Side-chain edits in a minibinder against HxlR

Target, the HTH-type transcriptional activator HxlR from Elizabethkingia (possibly one domain of it): MPKAIDLPEGKYMGNIKKNGYIREASCDEELRAMRDCLFVIGGKWKLLILRYLANRQHLELNFTKILQDIGGISPKVLTKELKDLEQNQLIYRKQNNDKVPKVYYSLSEYGKTVIPLTETIVQWGLDHRTKITE

Starting minibinder, 69 residues: SLEEAYEKEAKALLRDVLDDDDDDFDKYDIIDMLMALGIKHFGADEDNYEEVYELAEKAYKKFMKELNQ

The predicted pose of the binder on its target:
Amino acid sequence: MPKAIDLPEGKYMGNIKKNGYIREASCDEELRAMRDCLFVIGGKWKLLILRYLANRQHLELNFTKILQDIGGISPKVLTKELKDLEQNQLIYRKQNNDKVPKVYYSLSEYGKTVIPLTETIVQWGLDHRTKITE
Amino acid sequence: SLEEAYEKEAKALLRDVLDDDDDDFDKYDIIDMLMALGIKHFGADEDNYEEVYELAEKAYKKFMKELNQ
């Protein structure tokens, strides 16, 4: 195979791991996986919210703090995005039992599995900005 | 007054939320939105958090009663 690529893994195809065996995904399976991924974490805000939470896992993050720090998102849209992420089990919404309850958001264990993807997205974005500001 | 301005915007927000057929927001979702609006109107302050929450709850109850649902 004539490859001049120096990528660390050297793979172009995804793998399916099931019942103790591994095989390469077909092209159709990869397209379906992409559609599934985009359905769950696609759009303008979901990956941005997940990255925001990933970098602040030791903080108590309420709705207003998230809204203010991300900026440019309306309360209604942020609520919808957080609700979708919670319904897909990527984040937790915790409410304490105080007289005036306080609500906090954090990554779930499953949500943390998205972190490596966000790292790649961030690096591409940084490299892209460098390229277009030259 | 600031409280009257808040209640006017809270009512408008709730009307907009309830007009959205695609979303099924619960009370806690709506309170989060009303809290954010309250902090915008009255400032971000740990000492006033309870006061803003009481205004958000009041607005929620008032509007839901007006809908008589």

The target site combines a helical face bearing K76, T79, K80 and K83, a patch formed by helical F63 and T64 with strand residues R93, V103 and Y105, and a loop carrying V100, P101 and K102. The binder's first helix and following loop meet the lysines, its second helix reaches across to the patch, and its third rests on the target loop.

All structures and binding outcomes here come from computation, not experiment. Each variant is made from the best design so far, called the parent, and compared with it. Edits always refer to binder residues.

1. D16Y is predicted to leave binding about the same. In the first helix, tyrosine keeps the backbone hydrogen bond to target K76 but gives up aspartate's salt bridge to it. That bridge may be dispensable, although contacts also shift elsewhere. The starting design remains the parent.

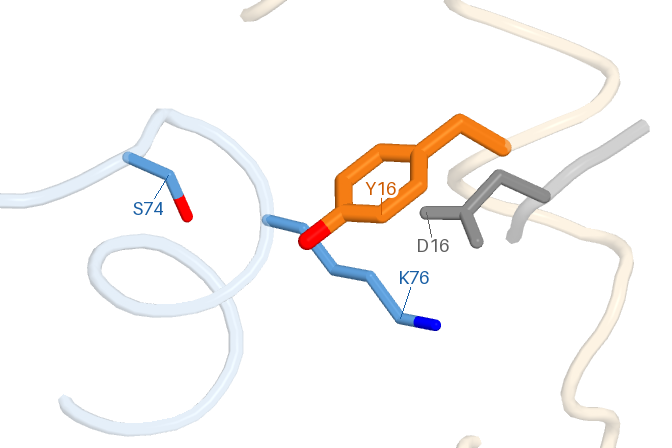
D16Y beside target S74 and K76, with the old side chain in gray, the new one in orange and target residues in blue. Throughout, dashed lines are the polar contacts of just the one model drawn; the text goes by what most predictions agree on, which may be fewer bonds.

2. D32E is predicted to bind better. The aspartate in the second helix touches target F63, forms a salt bridge with R93 and hydrogen-bonds to Y105. Glutamate does the same and also packs against Y105. Its extra methylene probably lets it fill the patch while keeping the charge paired. The edit is carried forward.

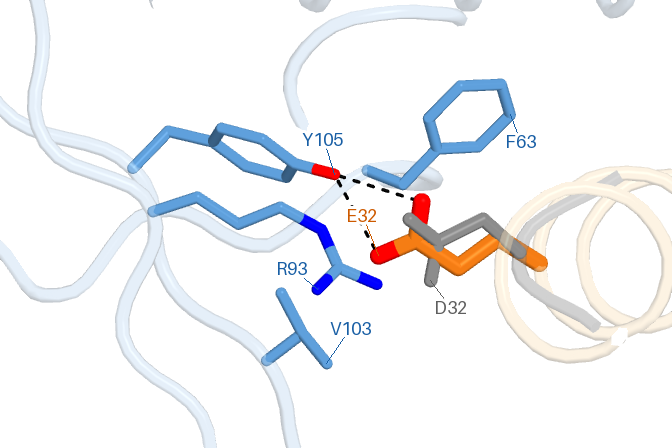
D32E with target F63, R93, V103 and Y105.

3. Y28G with I39F is expected to help. In this parent, binder Y28 only grazes target R93 and Q95, so glycine sacrifices little contact. Farther along the second helix, phenylalanine rests on target T64 as isoleucine does, while binder D20 gains a salt bridge to target K80. Neither edit can be credited alone, and both enter the parent.

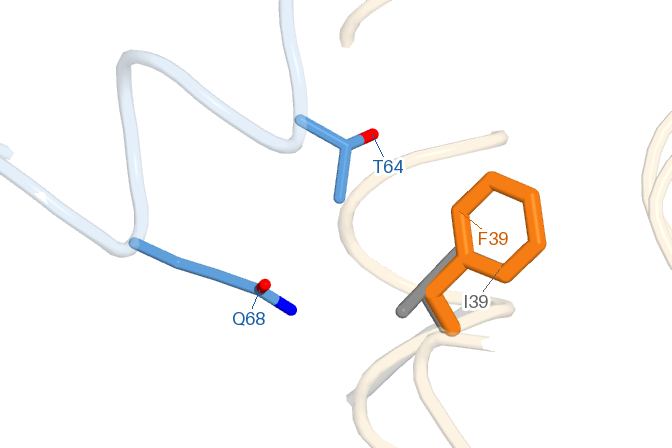
I39F with target T64 and Q68.

4. E32K with E50N is predicted to bind far worse. Lysine keeps the hydrogen bond to target Y105 but puts a positive charge beside R93, where the parent has a salt bridge. In the third helix, asparagine loosens the contact with target V100. Charge repulsion is a likely cause, though the edits are not separated. Neither is kept.

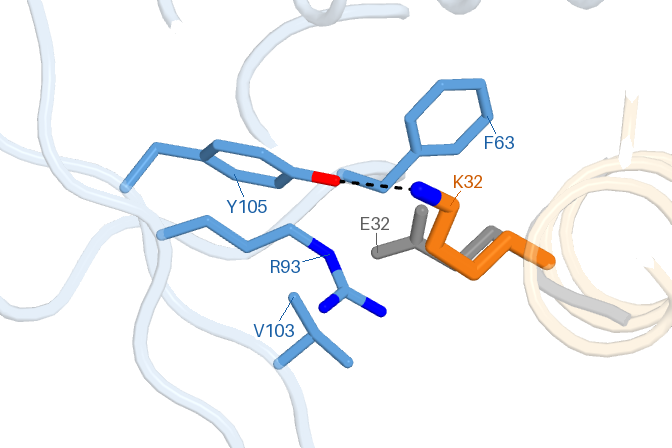
E32K with target F63, R93, V103 and Y105.

5. F39T with A44T makes no appreciable difference to predicted binding. Threonine at 39 still lies against target T64, and loop position 44 loses only a glancing contact with target Q68. An aromatic ring therefore seems unnecessary at 39. The parent stays as it is.

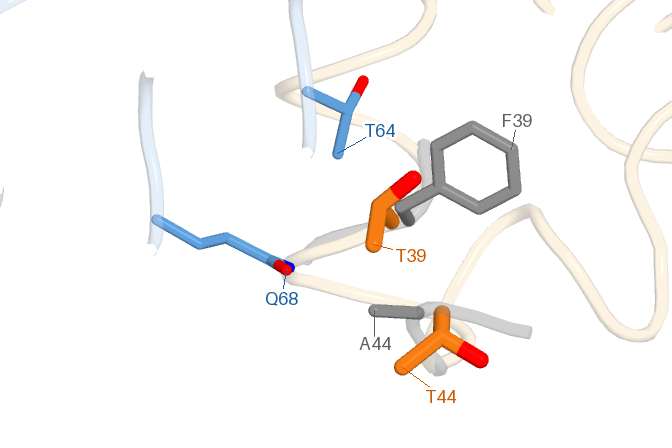
F39T and A44T with target T64 and Q68.

6. D23Y with E66I is expected to be neutral. In the binder's first loop, tyrosine trades a salt bridge with target K80 for added packing on K83 and a hydrogen bond to D84, perhaps an even exchange. Position 66, in the third helix, has no lasting target contact with either side chain. The edits are not retained.

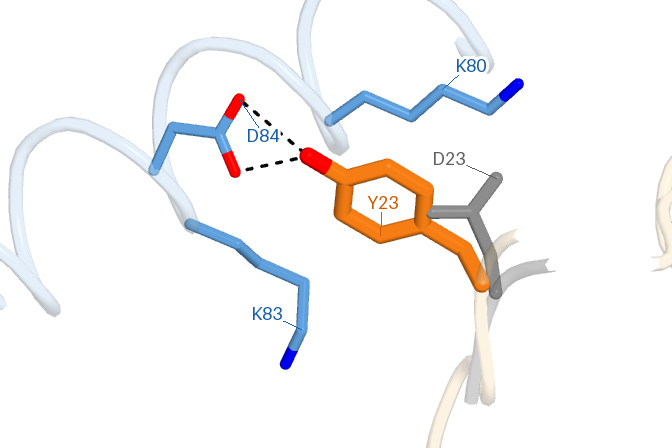
D23Y with target K80, K83 and D84.

7. Y49F is predicted to bind about as well as the parent. Removing the hydroxyl from this third-helix residue removes a hydrogen bond to the backbone of target P101, but the ring stays against V100 and K102. This suggests that the hydroxyl contributes little. Tyrosine remains in the parent.

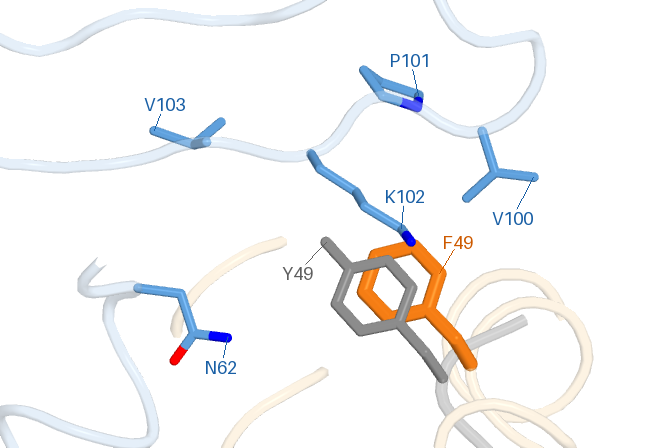
Y49F with target N62, V100, P101, K102 and V103.

8. D29Y with E32N is predicted to impair binding severely. These second-helix positions lose their salt bridges to target K83 and R93, respectively, and asparagine no longer packs against V103 or Y105. Tyrosine adds contact with target R93 and a hydrogen bond to E86, which apparently cannot make up for removing acids from a basic surface. The variant is dropped.

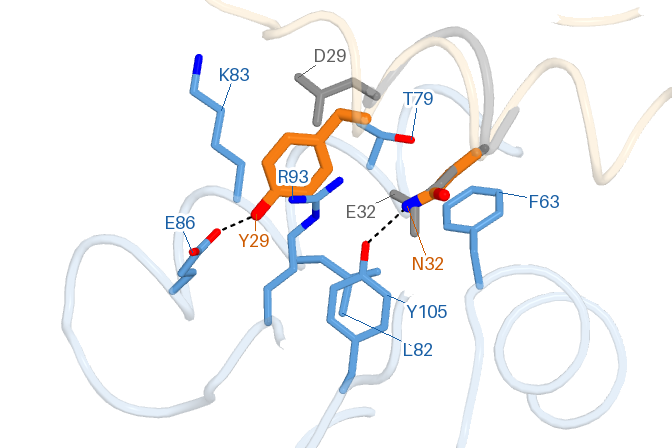
D29Y and E32N with target F63, T79, L82, K83, E86, R93 and Y105.

9. D23Y with D29E is predicted to improve binding. Tyrosine lies along target K80 and K83 in place of the salt bridge to K80. Glutamate keeps the contact with target T79 and the bridge to K83, though it packs less on that lysine. Since D23Y is neutral alongside E66I in variant 6, the longer acid may supply the gain, alone or with the tyrosine. Both edits are carried forward.

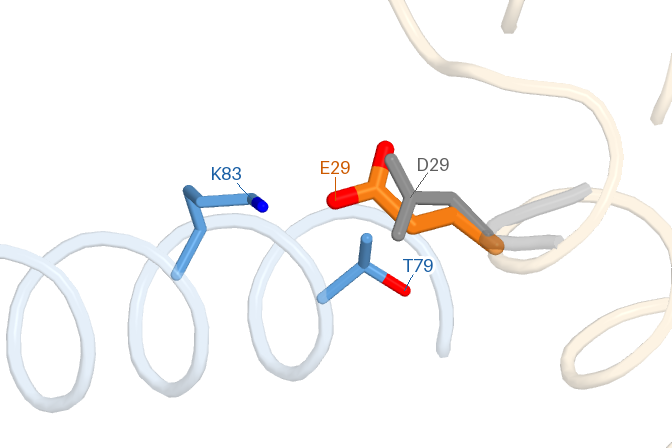
D29E with target T79 and K83.

10. D16P with E29D is expected to hurt. Proline replaces the packing and salt bridge at target K76 with a backbone hydrogen bond, while aspartate at 29 still pairs with target K83. Proline may strain the first helix, and the shorter acid may undo the previous gain, but their effects cannot be told apart. The parent is unchanged.

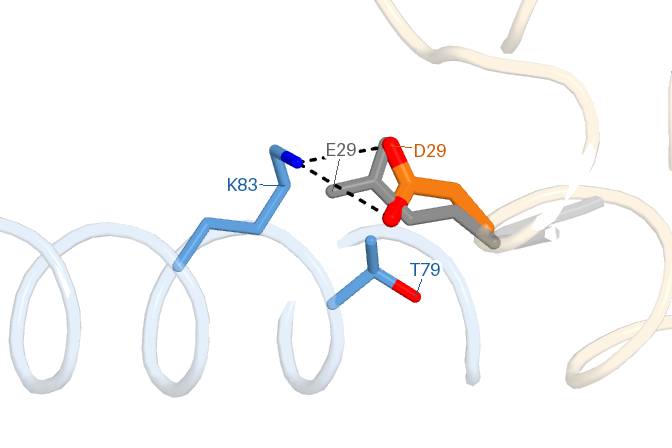
E29D with target T79 and K83.

11. Y23W with F39N leaves predicted binding roughly level. Tryptophan stays on target K80 but shifts from K83 toward K76 and V77. Asparagine keeps the contact with target T64 and adds a hydrogen bond to it, while binder D20 loses its bridge to target K80. Both positions appear tolerant, and neither edit is adopted.

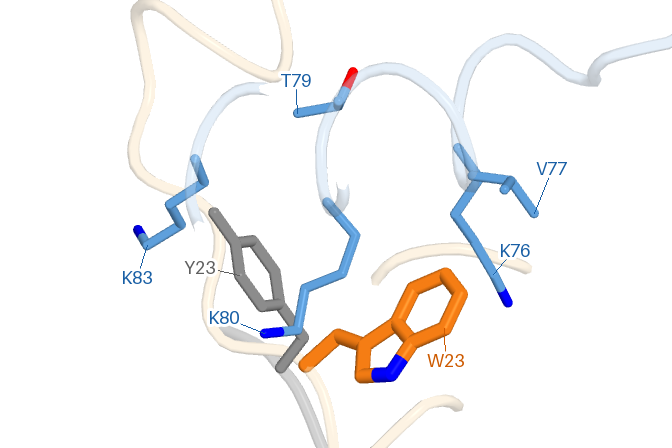
Y23W with target K76, V77, T79, K80 and K83.

12. Y23Q with E32Q is predicted to bind worse. Glutamine at 23 touches target K80 but no longer K83. At 32 it preserves the hydrogen bond to target Y105 but loses the R93 salt bridge and the packing on V103 and Y105. Because glutamine is nearly the shape of glutamate, the result points to a role for charge, although the loop edit may contribute. The parent stands.

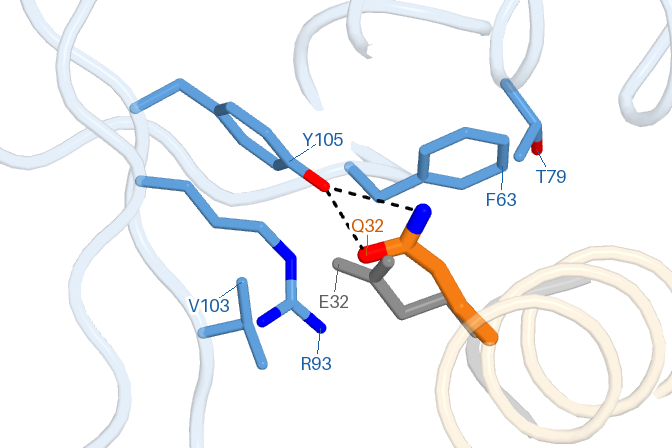
E32Q with target F63, T79, R93, V103 and Y105.

13. D20W with E32I is expected to hurt greatly. In the loop, tryptophan lies against target K76 and K80 without aspartate's salt bridges to them. Isoleucine touches target F63, P101 and V103 but has no polar group for R93 or Y105. Nonpolar contact seems a poor substitute for these polar pairings, and the variant is set aside.

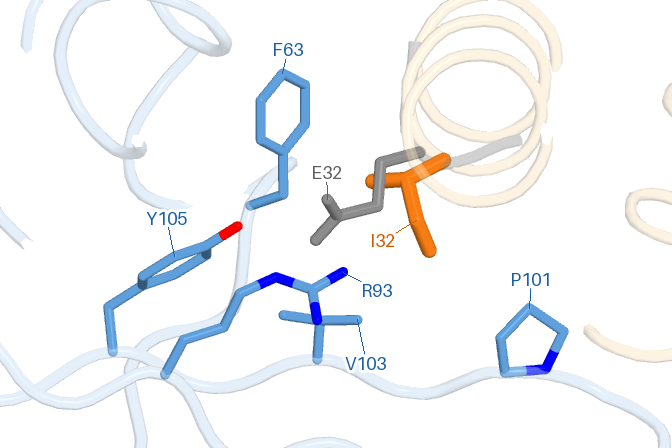
E32I with target F63, R93, P101, V103 and Y105.

14. G28Y with E32W is predicted to bind much worse. The restored tyrosine reaches target Q95 and P101, and tryptophan spreads over F63, Q95, P101, K102 and V103. Position 32 nevertheless loses its salt bridge to target R93 and its hydrogen bond to Y105, which probably outweigh the broader contact. Neither edit is kept.

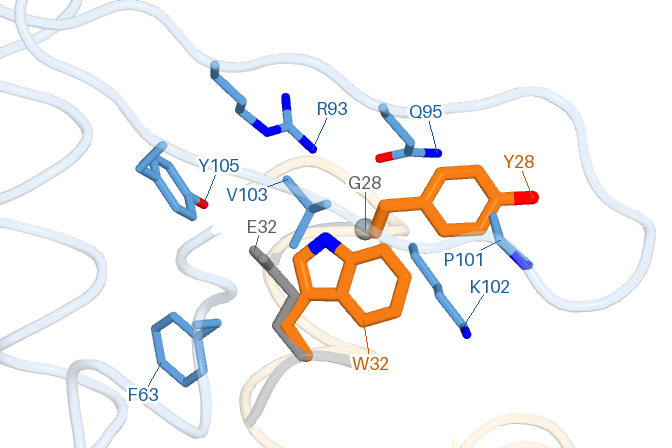
E32W and G28Y with target F63, R93, Q95, P101, K102, V103 and Y105.

15. F25D with E32V is predicted to impair binding sharply. The parent's loop phenylalanine sits against target K76, T79 and K80, whereas aspartate makes no sustained contact despite the nearby lysines. Binder Y23 also loses its packing, suggesting that F25 helps seat the loop. Valine at 32 retains only the contact with target F63. Either loss could be costly, and the parent is retained.

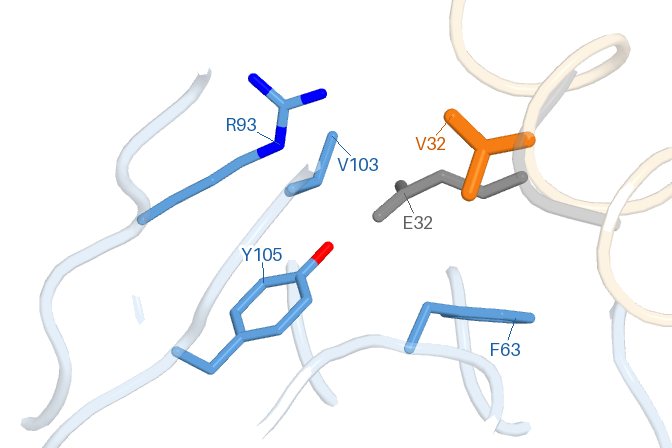
E32V with target F63, R93, V103 and Y105.

16. G43K with E50D is predicted to bind better. Aspartate keeps glutamate's contact with target V100 and adds a salt bridge to K102. Loop position 43 has no persistent target contact before or after, but nearby binder E46 gains a hydrogen bond to target N62. The new bridge is a plausible cause, though lysine could act indirectly through the loop. Both edits join the parent.

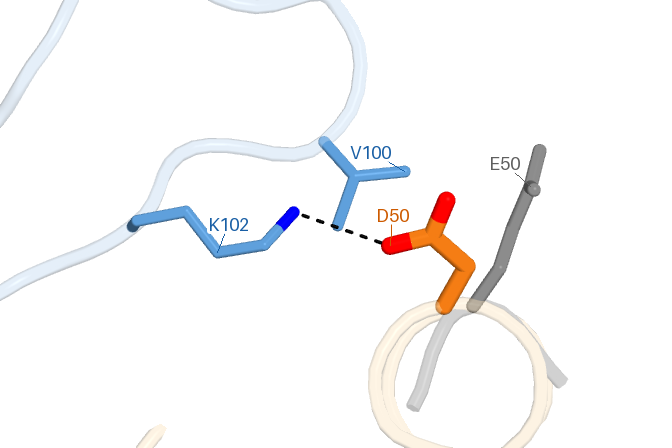
E50D with target V100 and K102.

17. Y23V with E32D is expected to hurt. Valine still touches target K80 and K83. Aspartate keeps the bridge to target R93 and the hydrogen bond to Y105 but no longer packs against Y105, and binder A36 loses its packing on target T64. This mirrors variant 2 and supports a preference for the longer acid, although the smaller residue at 23 may share the cost. The edits are not adopted.

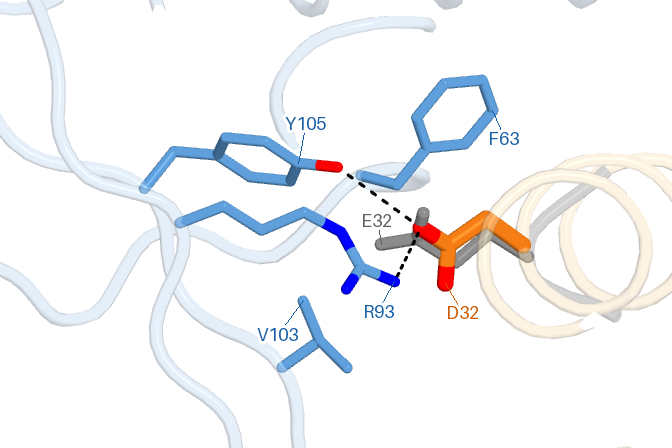
E32D with target F63, R93, V103 and Y105.

The best design overall is variant 16, which carries D23Y, Y28G, D29E, D32E, I39F, G43K and E50D. It is predicted to bind far better than the starting design, and its interface is modelled with confidence.

Final sequence: SLEEAYEKEAKALLRDVLDDDDYDFDKGEIIEMLMALGFKHFKADEDNYDEVYELAEKAYKKFMKELNQ

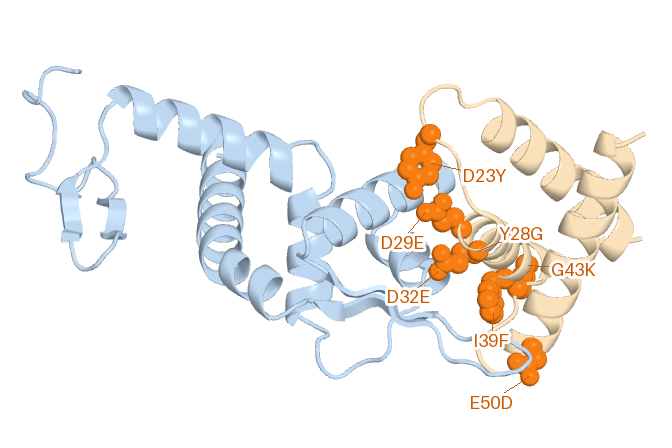
The final complex, with the target in pale blue, the binder in pale orange and side chains that differ from the start as orange spheres.

Against this target, the predictions favor acids of suitable length facing the basic residues, with nonpolar packing around them. The clearest preference is glutamate at binder position 32, which pairs with target R93, hydrogen-bonds to Y105 and packs against F63 and Y105. Aspartate does less well, and every variant with a neutral or positive residue there is predicted to bind worse, though each also carries another edit. Glutamate at 29, facing target K83, and aspartate at 50, facing target K102, are favored on the evidence of paired edits, so the longer acid is not preferred everywhere.

Along the target's lysine-rich helix, the favored design combines the charges of binder D16 and D20 with packing from V17, Y23 and F25. Binder M33 and A36 cover target F63, and binder Y49 and Y53 lie on the target loop around V100. The roles of binder positions 17, 33, 36 and 53 rest on modelled contacts alone. Positions 23 and 39 accept varied side chains, 16 tolerates tyrosine, and 49 can do without its hydroxyl. The predictions argue against placing a positive charge beside target R93 or trading its acidic partner for hydrophobic bulk. More tentatively, they disfavor removing the acids at binder positions 20 and 29, replacing F25 with an acid, and putting proline at 16.